Engineer: The target is the (R)-specific enoyl-CoA hydratase from Planococcaceae, with the sequence MLLSKDYRLGKSFEELEVGASLQITENIEDKDLLLYLGLTNDSNPLYIQHEYAALTKYEKPIVPAIMLNGIVTSAISKYLPGPGSYVSAIQLNYPTPMYHNETLQMHLQIISKREDTRDIIIRIEGKNQSEEVVIYGDVTVLPPTKLV

The starting minibinder is NDDEEEPEFSSVEEMTIFRALRIARREARRAQRALDNGDEDFRFLGRGGEAAVEYAESLVEEFEQMLEDYRNQ

In silico complex, binder last:
Amino acid sequence: MLLSKDYRLGKSFEELEVGASLQITENIEDKDLLLYLGLTNDSNPLYIQHEYAALTKYEKPIVPAIMLNGIVTSAISKYLPGPGSYVSAIQLNYPTPMYHNETLQMHLQIISKREDTRDIIIRIEGKNQSEEVVIYGDVTVLPPTKLV
Amino acid sequence: NDDEEEPEFSSVEEMTIFRALRIARREARRAQRALDNGDEDFRFLGRGGEAAVEYAESLVEEFEQMLEDYRNQ
Repeated sequence: MLLSKDYRLGKSFEELEVGASLQITENIEDKDLLLYLGLTNDSNPLYIQHEYAALTKYEKPIVPAIMLNGIVTSAISKYLPGPGSYVSAIQLNYPTPMYHNETLQMHLQIISKREDTRDIIIRIEGKNQSEEVVIYGDVTVLPPTKLV
Repeated sequence: NDDEEEPEFSSVEEMTIFRALRIARREARRAQRALDNGDEDFRFLGRGGEAAVEYAESLVEEFEQMLEDYRNQ
């Protein structure tokens, strides 16, 4: 599909302000897990095989950490800065595993704008319904370029 | 599914659906074997026994339809 004048791009570097934030709530559906495993060809038994996971300290299958990254980058692409954003670096940590049937509450906030590179730093914190941090860190984003 | 030969895919989307279907089929076979053998500890996405078989088979049907729809568009 060709972009037209009517295509809505996200905020340019000049339009973004430090402190701008977004809160989202997401669930990961079972079908999405299988599509993720198919897309990545990831066969890790920890993600799907109860008999293996039950033997580990995690006790049952966990949500792959990279699926959480997808939720982060999707929010960046949809909302902050929005369409046309380029993610150039990700530094994220996963201190507590996310389980199926849990709710993820994710907070994103611009903590820095860098004039020399014309990118922003977005701070990420995601918690499950028990207020445990399941993902946190920083993402570097080049905002979209508005040509017209 | 380790021995299943993969066709040439026309897109990443087709590949992803095909591989998701392969996973669902493997889990359906595993669930049925567990049911036949009386393995009460087997789980597929939180479900055991007959419920695991039925759920895995429903995902097989869903991905089969998805792949057919993709190929016929």

Analyst: All the structures and binding effects here are computed by a model rather than measured.

Engineer: The first design is R43->S/R47->F, both in the binder's loop. R43 rests against target H50, and R47 forms a salt bridge with target D30. What happens?

Analyst: It is predicted to bind more weakly, so the starting design remains the parent. S43 still meets H50, but F47 has no steady partner. Phenylalanine cannot pair with a carboxylate, so the lost bridge is a plausible cause, though the two replacements are not separated here.

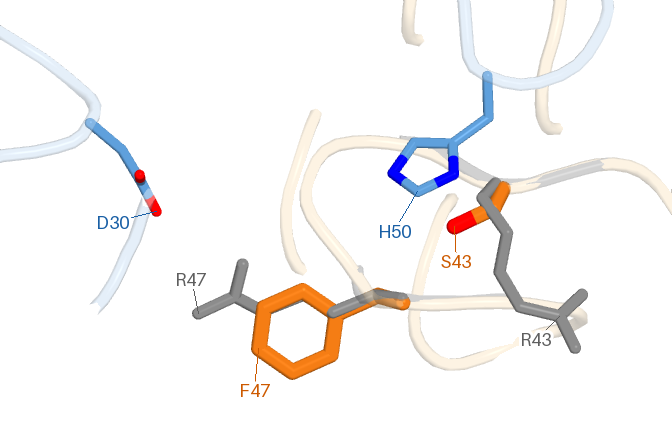
R43->S/R47->F near target D30 and H50, with old side chains in gray, new ones in orange and target residues in blue. Throughout, dashed lines are the polar contacts of just the one model drawn; the description keeps to bonds found in a majority of the models.

Engineer: What about T16->V, in the binder's first helix? The threonine lies against target L35 and L39.

Analyst: Predicted affinity falls, and the parent stays. Valine touches both leucines, and binder R19 even gains a hydrogen bond to the backbone of target G38 and a contact with N41. The contacts don't explain the loss. Valine has nearly the shape of threonine, so the hydroxyl may matter.

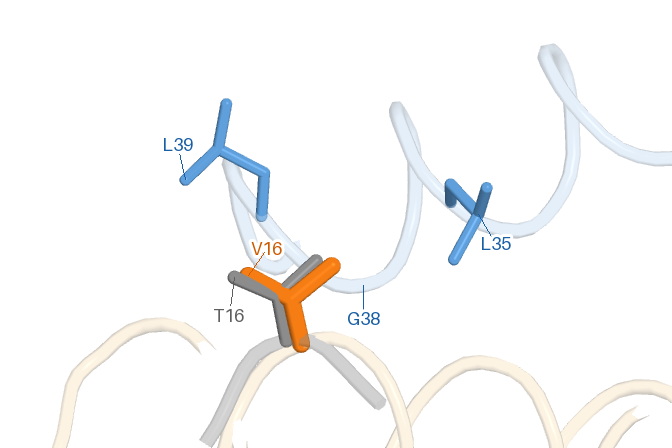
T16->V with target L35, G38 and L39.

Engineer: Next is F42->Y in the loop, where the phenylalanine only grazes target E51.

Analyst: Predicted binding is about the same, and the replacement is not kept. Tyrosine is just as marginal to E51, so its hydroxyl seems to find little to do.

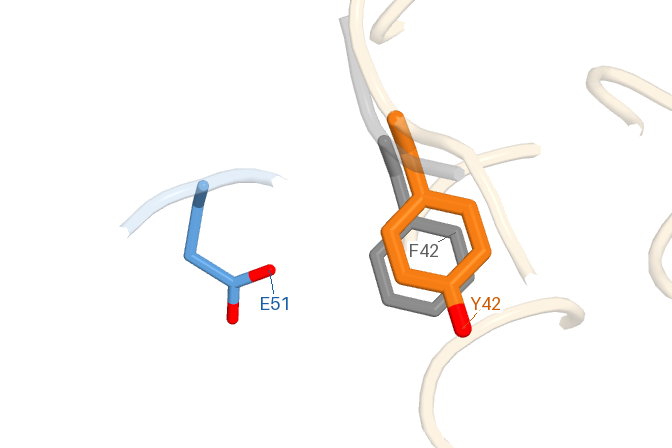
F42->Y with target E51.

Engineer: And T16->F, at the threonine that meets target L35 and L39?

Analyst: That is a large predicted loss, and it is dropped. The model cannot place the binder with confidence, so there are no contacts to read. An aromatic ring may be too big for the space beside the leucines.

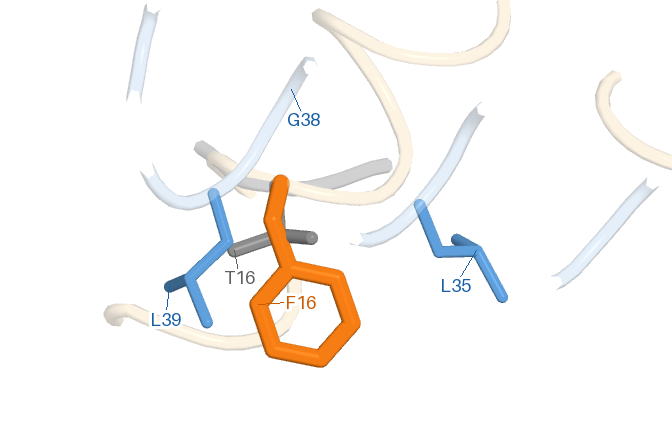
T16->F with target L35, G38 and L39.

Engineer: How does D41->H fare? This loop aspartate brushes target H50.

Analyst: There is no real predicted change, so the parent stands. Histidine also just brushes H50. The position probably lies too far out for its negative charge to count for much.

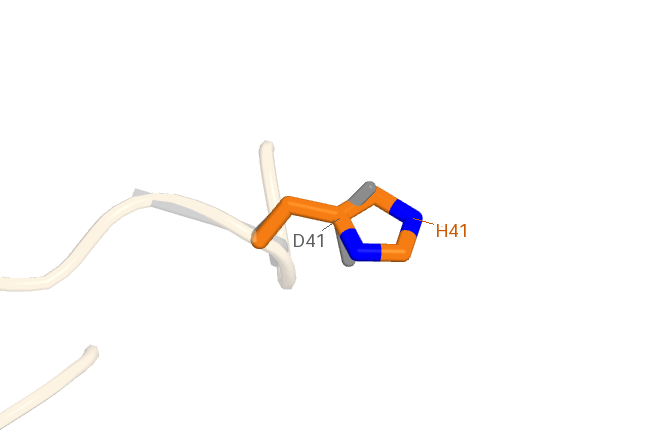
D41->H, with no target residue close enough to be drawn.

Engineer: Now R19->E/L59->V. R19 in the first helix lies over target G38, and L59 in the second helix skims target L34.

Analyst: This design is less likely to bind, by the model, and is set aside. E19 still covers G38, and V59 faintly touches target K31 and L34. Binder F44 shifts from target I48 to L34, and binder F63 loses K31. Either the charge reversal or the shorter hydrophobic side chain could be responsible.

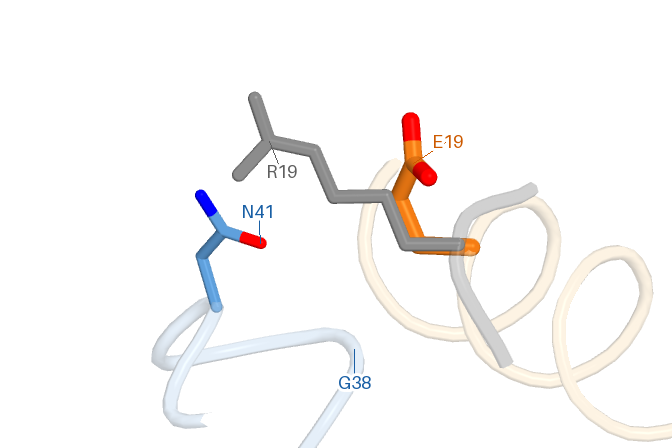
R19->E with target G38 and N41.

Engineer: What does T16->L do, in place of the threonine against target L35 and L39?

Analyst: It is predicted to bind far worse and is discarded. No reliable binding arrangement emerges. Leucine would seem a natural partner for leucines, but together with phenylalanine it suggests that this spot has room only for a small side chain.

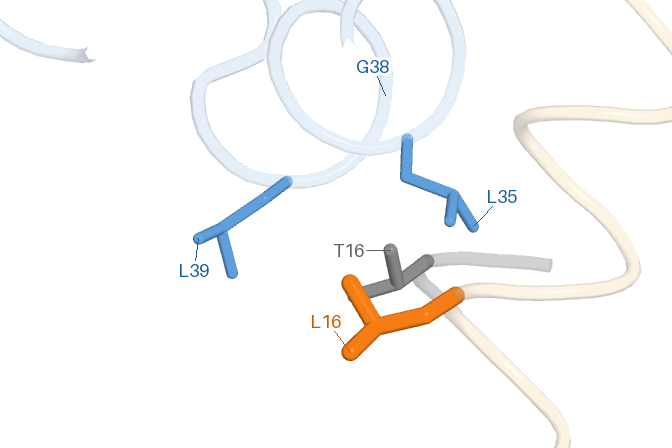
T16->L with target L35, G38 and L39.

Engineer: Then Y55->H, in the second helix. The tyrosine leans on target D30 and hydrogen bonds to it.

Analyst: It is predicted to bind more tightly and becomes the parent. Histidine keeps both interactions with D30. In addition, binder L45 now reaches target L33, and binder L59 settles against target K31. The smaller ring may let its neighbors sit closer while still donating a hydrogen bond to the carboxylate.

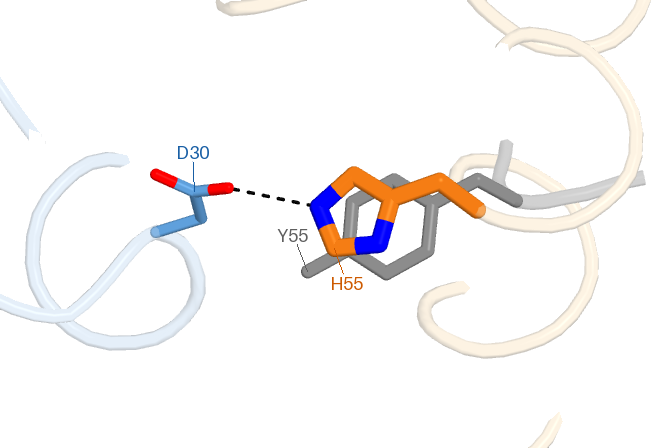
Y55->H with target D30.

Engineer: On that parent, R19 contacts target G38 and N41. What about R19->S?

Analyst: The result is a predicted loss, so arginine stays. Serine keeps G38 but loses N41. Glycine leaves the target's surface open here, and a long side chain probably helps to span it.

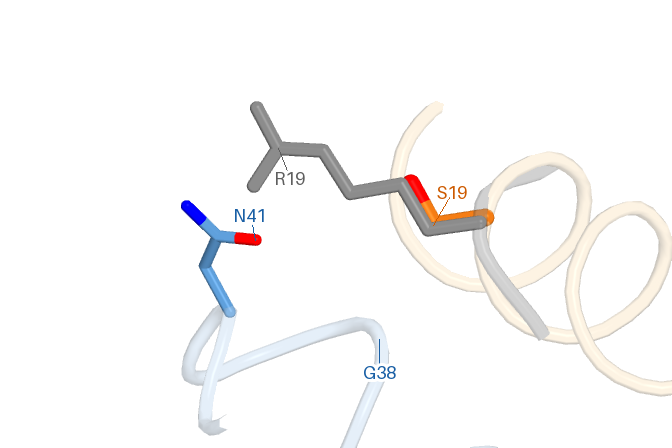
R19->S with target G38 and N41.

Engineer: Consider T16->V/E62->I. T16 touches target L35 and L39, while E62 in the second helix lies along target K31 and forms a salt bridge with it.

Analyst: Predicted affinity falls sharply, and neither is kept. The model is unsure where the binder sits. Valine alone was unfavorable in the earlier parent, and isoleucine cannot balance the lysine's charge. That may account for the deeper drop, but E62->I is not seen by itself.

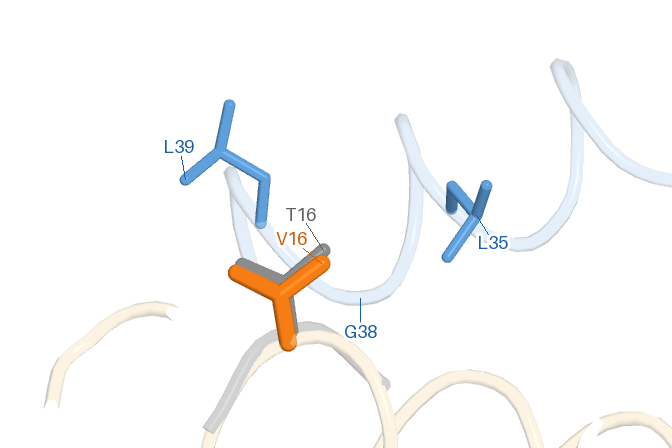
T16->V with target L35, G38 and L39.

Engineer: What about A24->L? This alanine in the first helix makes only slight contact with target L34.

Analyst: It is predicted to bind much more weakly, leaving the parent in place. Leucine does press against L34, binder T16 gains target G38, and binder R30 touches and hydrogen bonds to target Q49. However, binder A20 loses target L35, and the contacts of L45 with L33 and L59 with K31 disappear. The extra bulk seems to push the binder out of its seat.

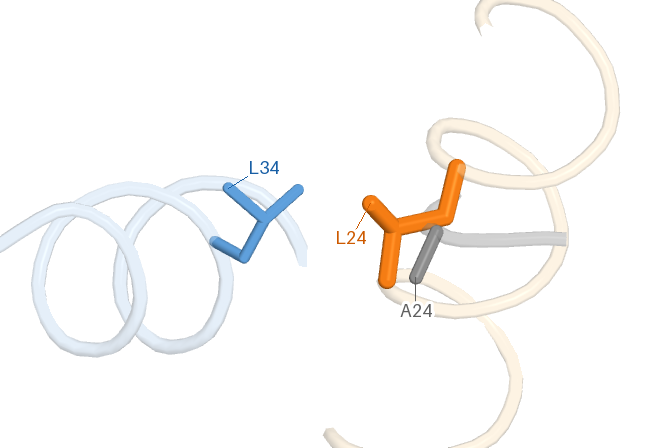
A24->L with target L34.

Engineer: Next is R47->Q, at the loop arginine paired with target D30.

Analyst: By the model it is less likely to bind, so R47 remains. Glutamine holds no steady contact with the target. As with phenylalanine earlier, the salt bridge is gone, which suggests that the position needs positive charge and reach, and that polarity alone is not enough.

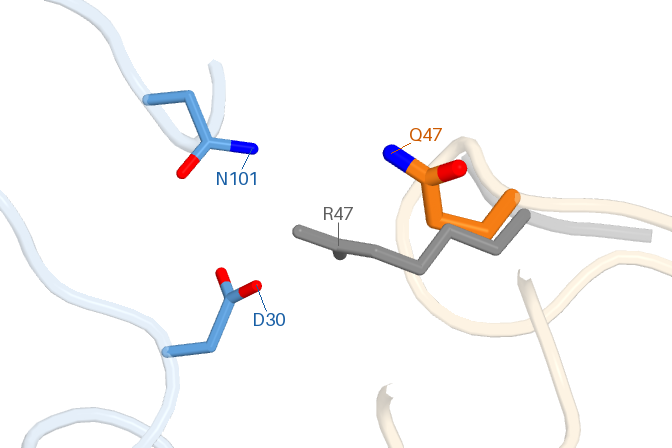
R47->Q with target D30 and N101.

Engineer: And T16->V/R43->E? The old residues meet target L35 and L39, and target H50, respectively.

Analyst: It is predicted to bind worse and is not carried forward. V16 keeps both leucines and E43 keeps H50, so the contacts offer no explanation. Valine already gave a predicted loss alone, which leaves the effect of the glutamate unclear.

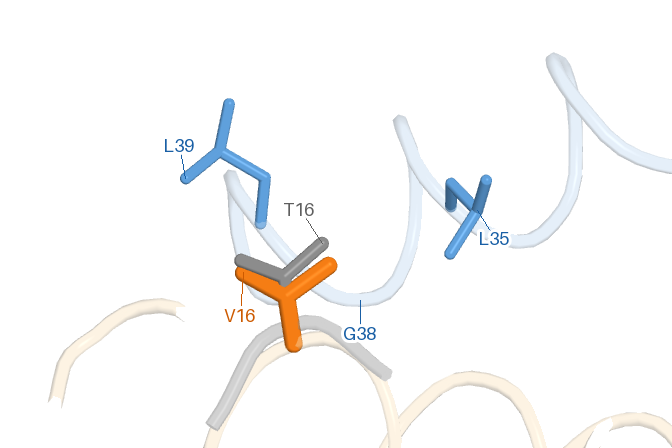
T16->V with target L35, G38 and L39.

Engineer: How about R26->Y/E27->D, in the first helix? R26 is at the fringe of target I48, and E27 rests against it.

Analyst: Predicted affinity drops, and the parent is unchanged. Y26 has no lasting target contact, and D27 only grazes I48. Aspartate is one carbon shorter than glutamate, so poorer coverage of the isoleucine may contribute, though either replacement could be at fault.

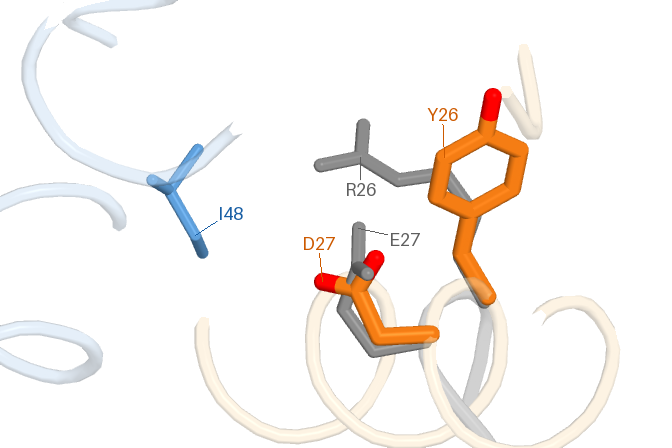
R26->Y/E27->D with target I48.

Engineer: Now F18->W/E27->Y, also in the first helix. F18 has no steady target contact, and E27 lies against target I48.

Analyst: This is a predicted gain, and both replacements enter the parent. Y27 sits against I48, W18 stays clear of the target, and binder R19 gains a hydrogen bond to the backbone of target G38. An aromatic face plausibly suits isoleucine better than a charged side chain does. Tryptophan could act indirectly, though, so neither can take the credit alone.

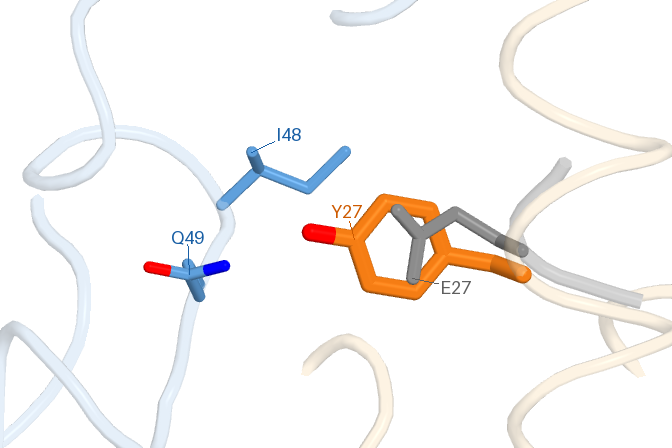
E27->Y with target I48 and Q49.

Engineer: What about A24->M/F44->Y? A24 skims target L34, and F44 in the loop contacts target I48.

Analyst: It is far less likely to bind, by the model, and is dropped. No dependable placement is found. Methionine may crowd position 24 as leucine seemed to, or the tyrosine hydroxyl may sit poorly in a hydrophobic contact. The pair cannot tell these apart.

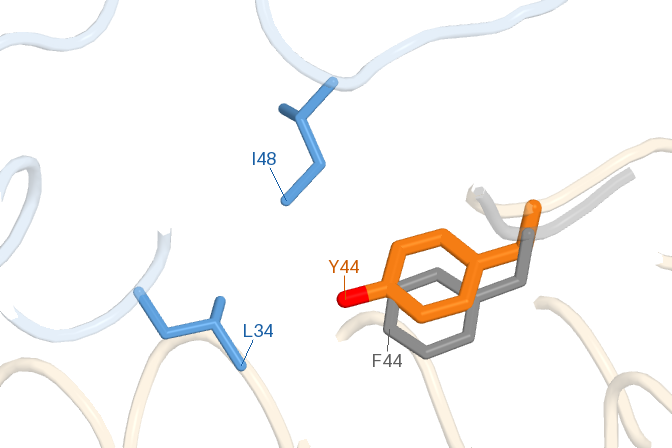
F44->Y with target L34 and I48.

Engineer: Which design is best overall?

Analyst: The one carrying F18->W/E27->Y/Y55->H. It is predicted to bind far better than the start, with a confidently modelled interface. Its sequence is NDDEEEPEFSSVEEMTIWRALRIARRYARRAQRALDNGDEDFRFLGRGGEAAVEHAESLVEEFEQMLEDYRNQ

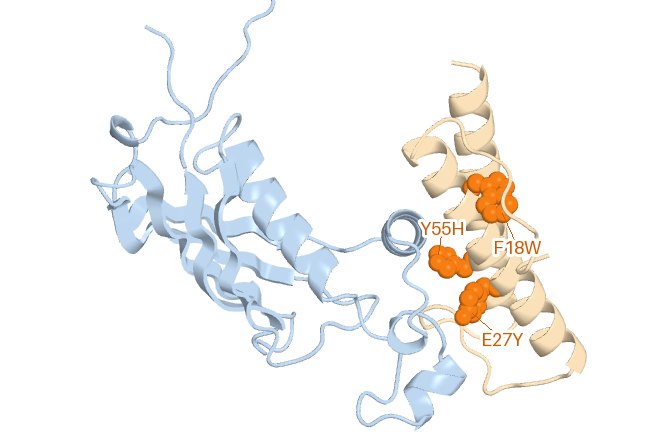
The whole final complex, with the target in pale blue, the binder in pale orange and the side chains that differ from the start as orange spheres.

Engineer: So what does this target want from a binder?

Analyst: The predictions favor a close fit over the target's hydrophobic helix surface at L34, L35, L37 and L39. Binder T16, A20, I23 and F63 cover it, although the last three were never varied. Threonine is favored at 16 and alanine at 24, and every design with a larger residue at either spot is predicted to bind worse.

Around that patch, the predictions favor matched polar partners. Target D30 takes a salt bridge from binder R47 and a hydrogen bond from the compact H55, while target K31 pairs with binder E62 and touches L59 and F63. The long binder R19 spans target G38 and N41. Binder Y27 and F44 offer aromatic rings to target I48, and binder R43 meets target H50. Binder L45 contacts target D30, L33 and H100, and its backbone hydrogen bonds to target N101.

The model's results argue against adding bulk near the target's leucines, removing the charges that face D30 and K31, or shortening R19. The replacements at the peripheral binder positions 41 and 42 make little predicted difference.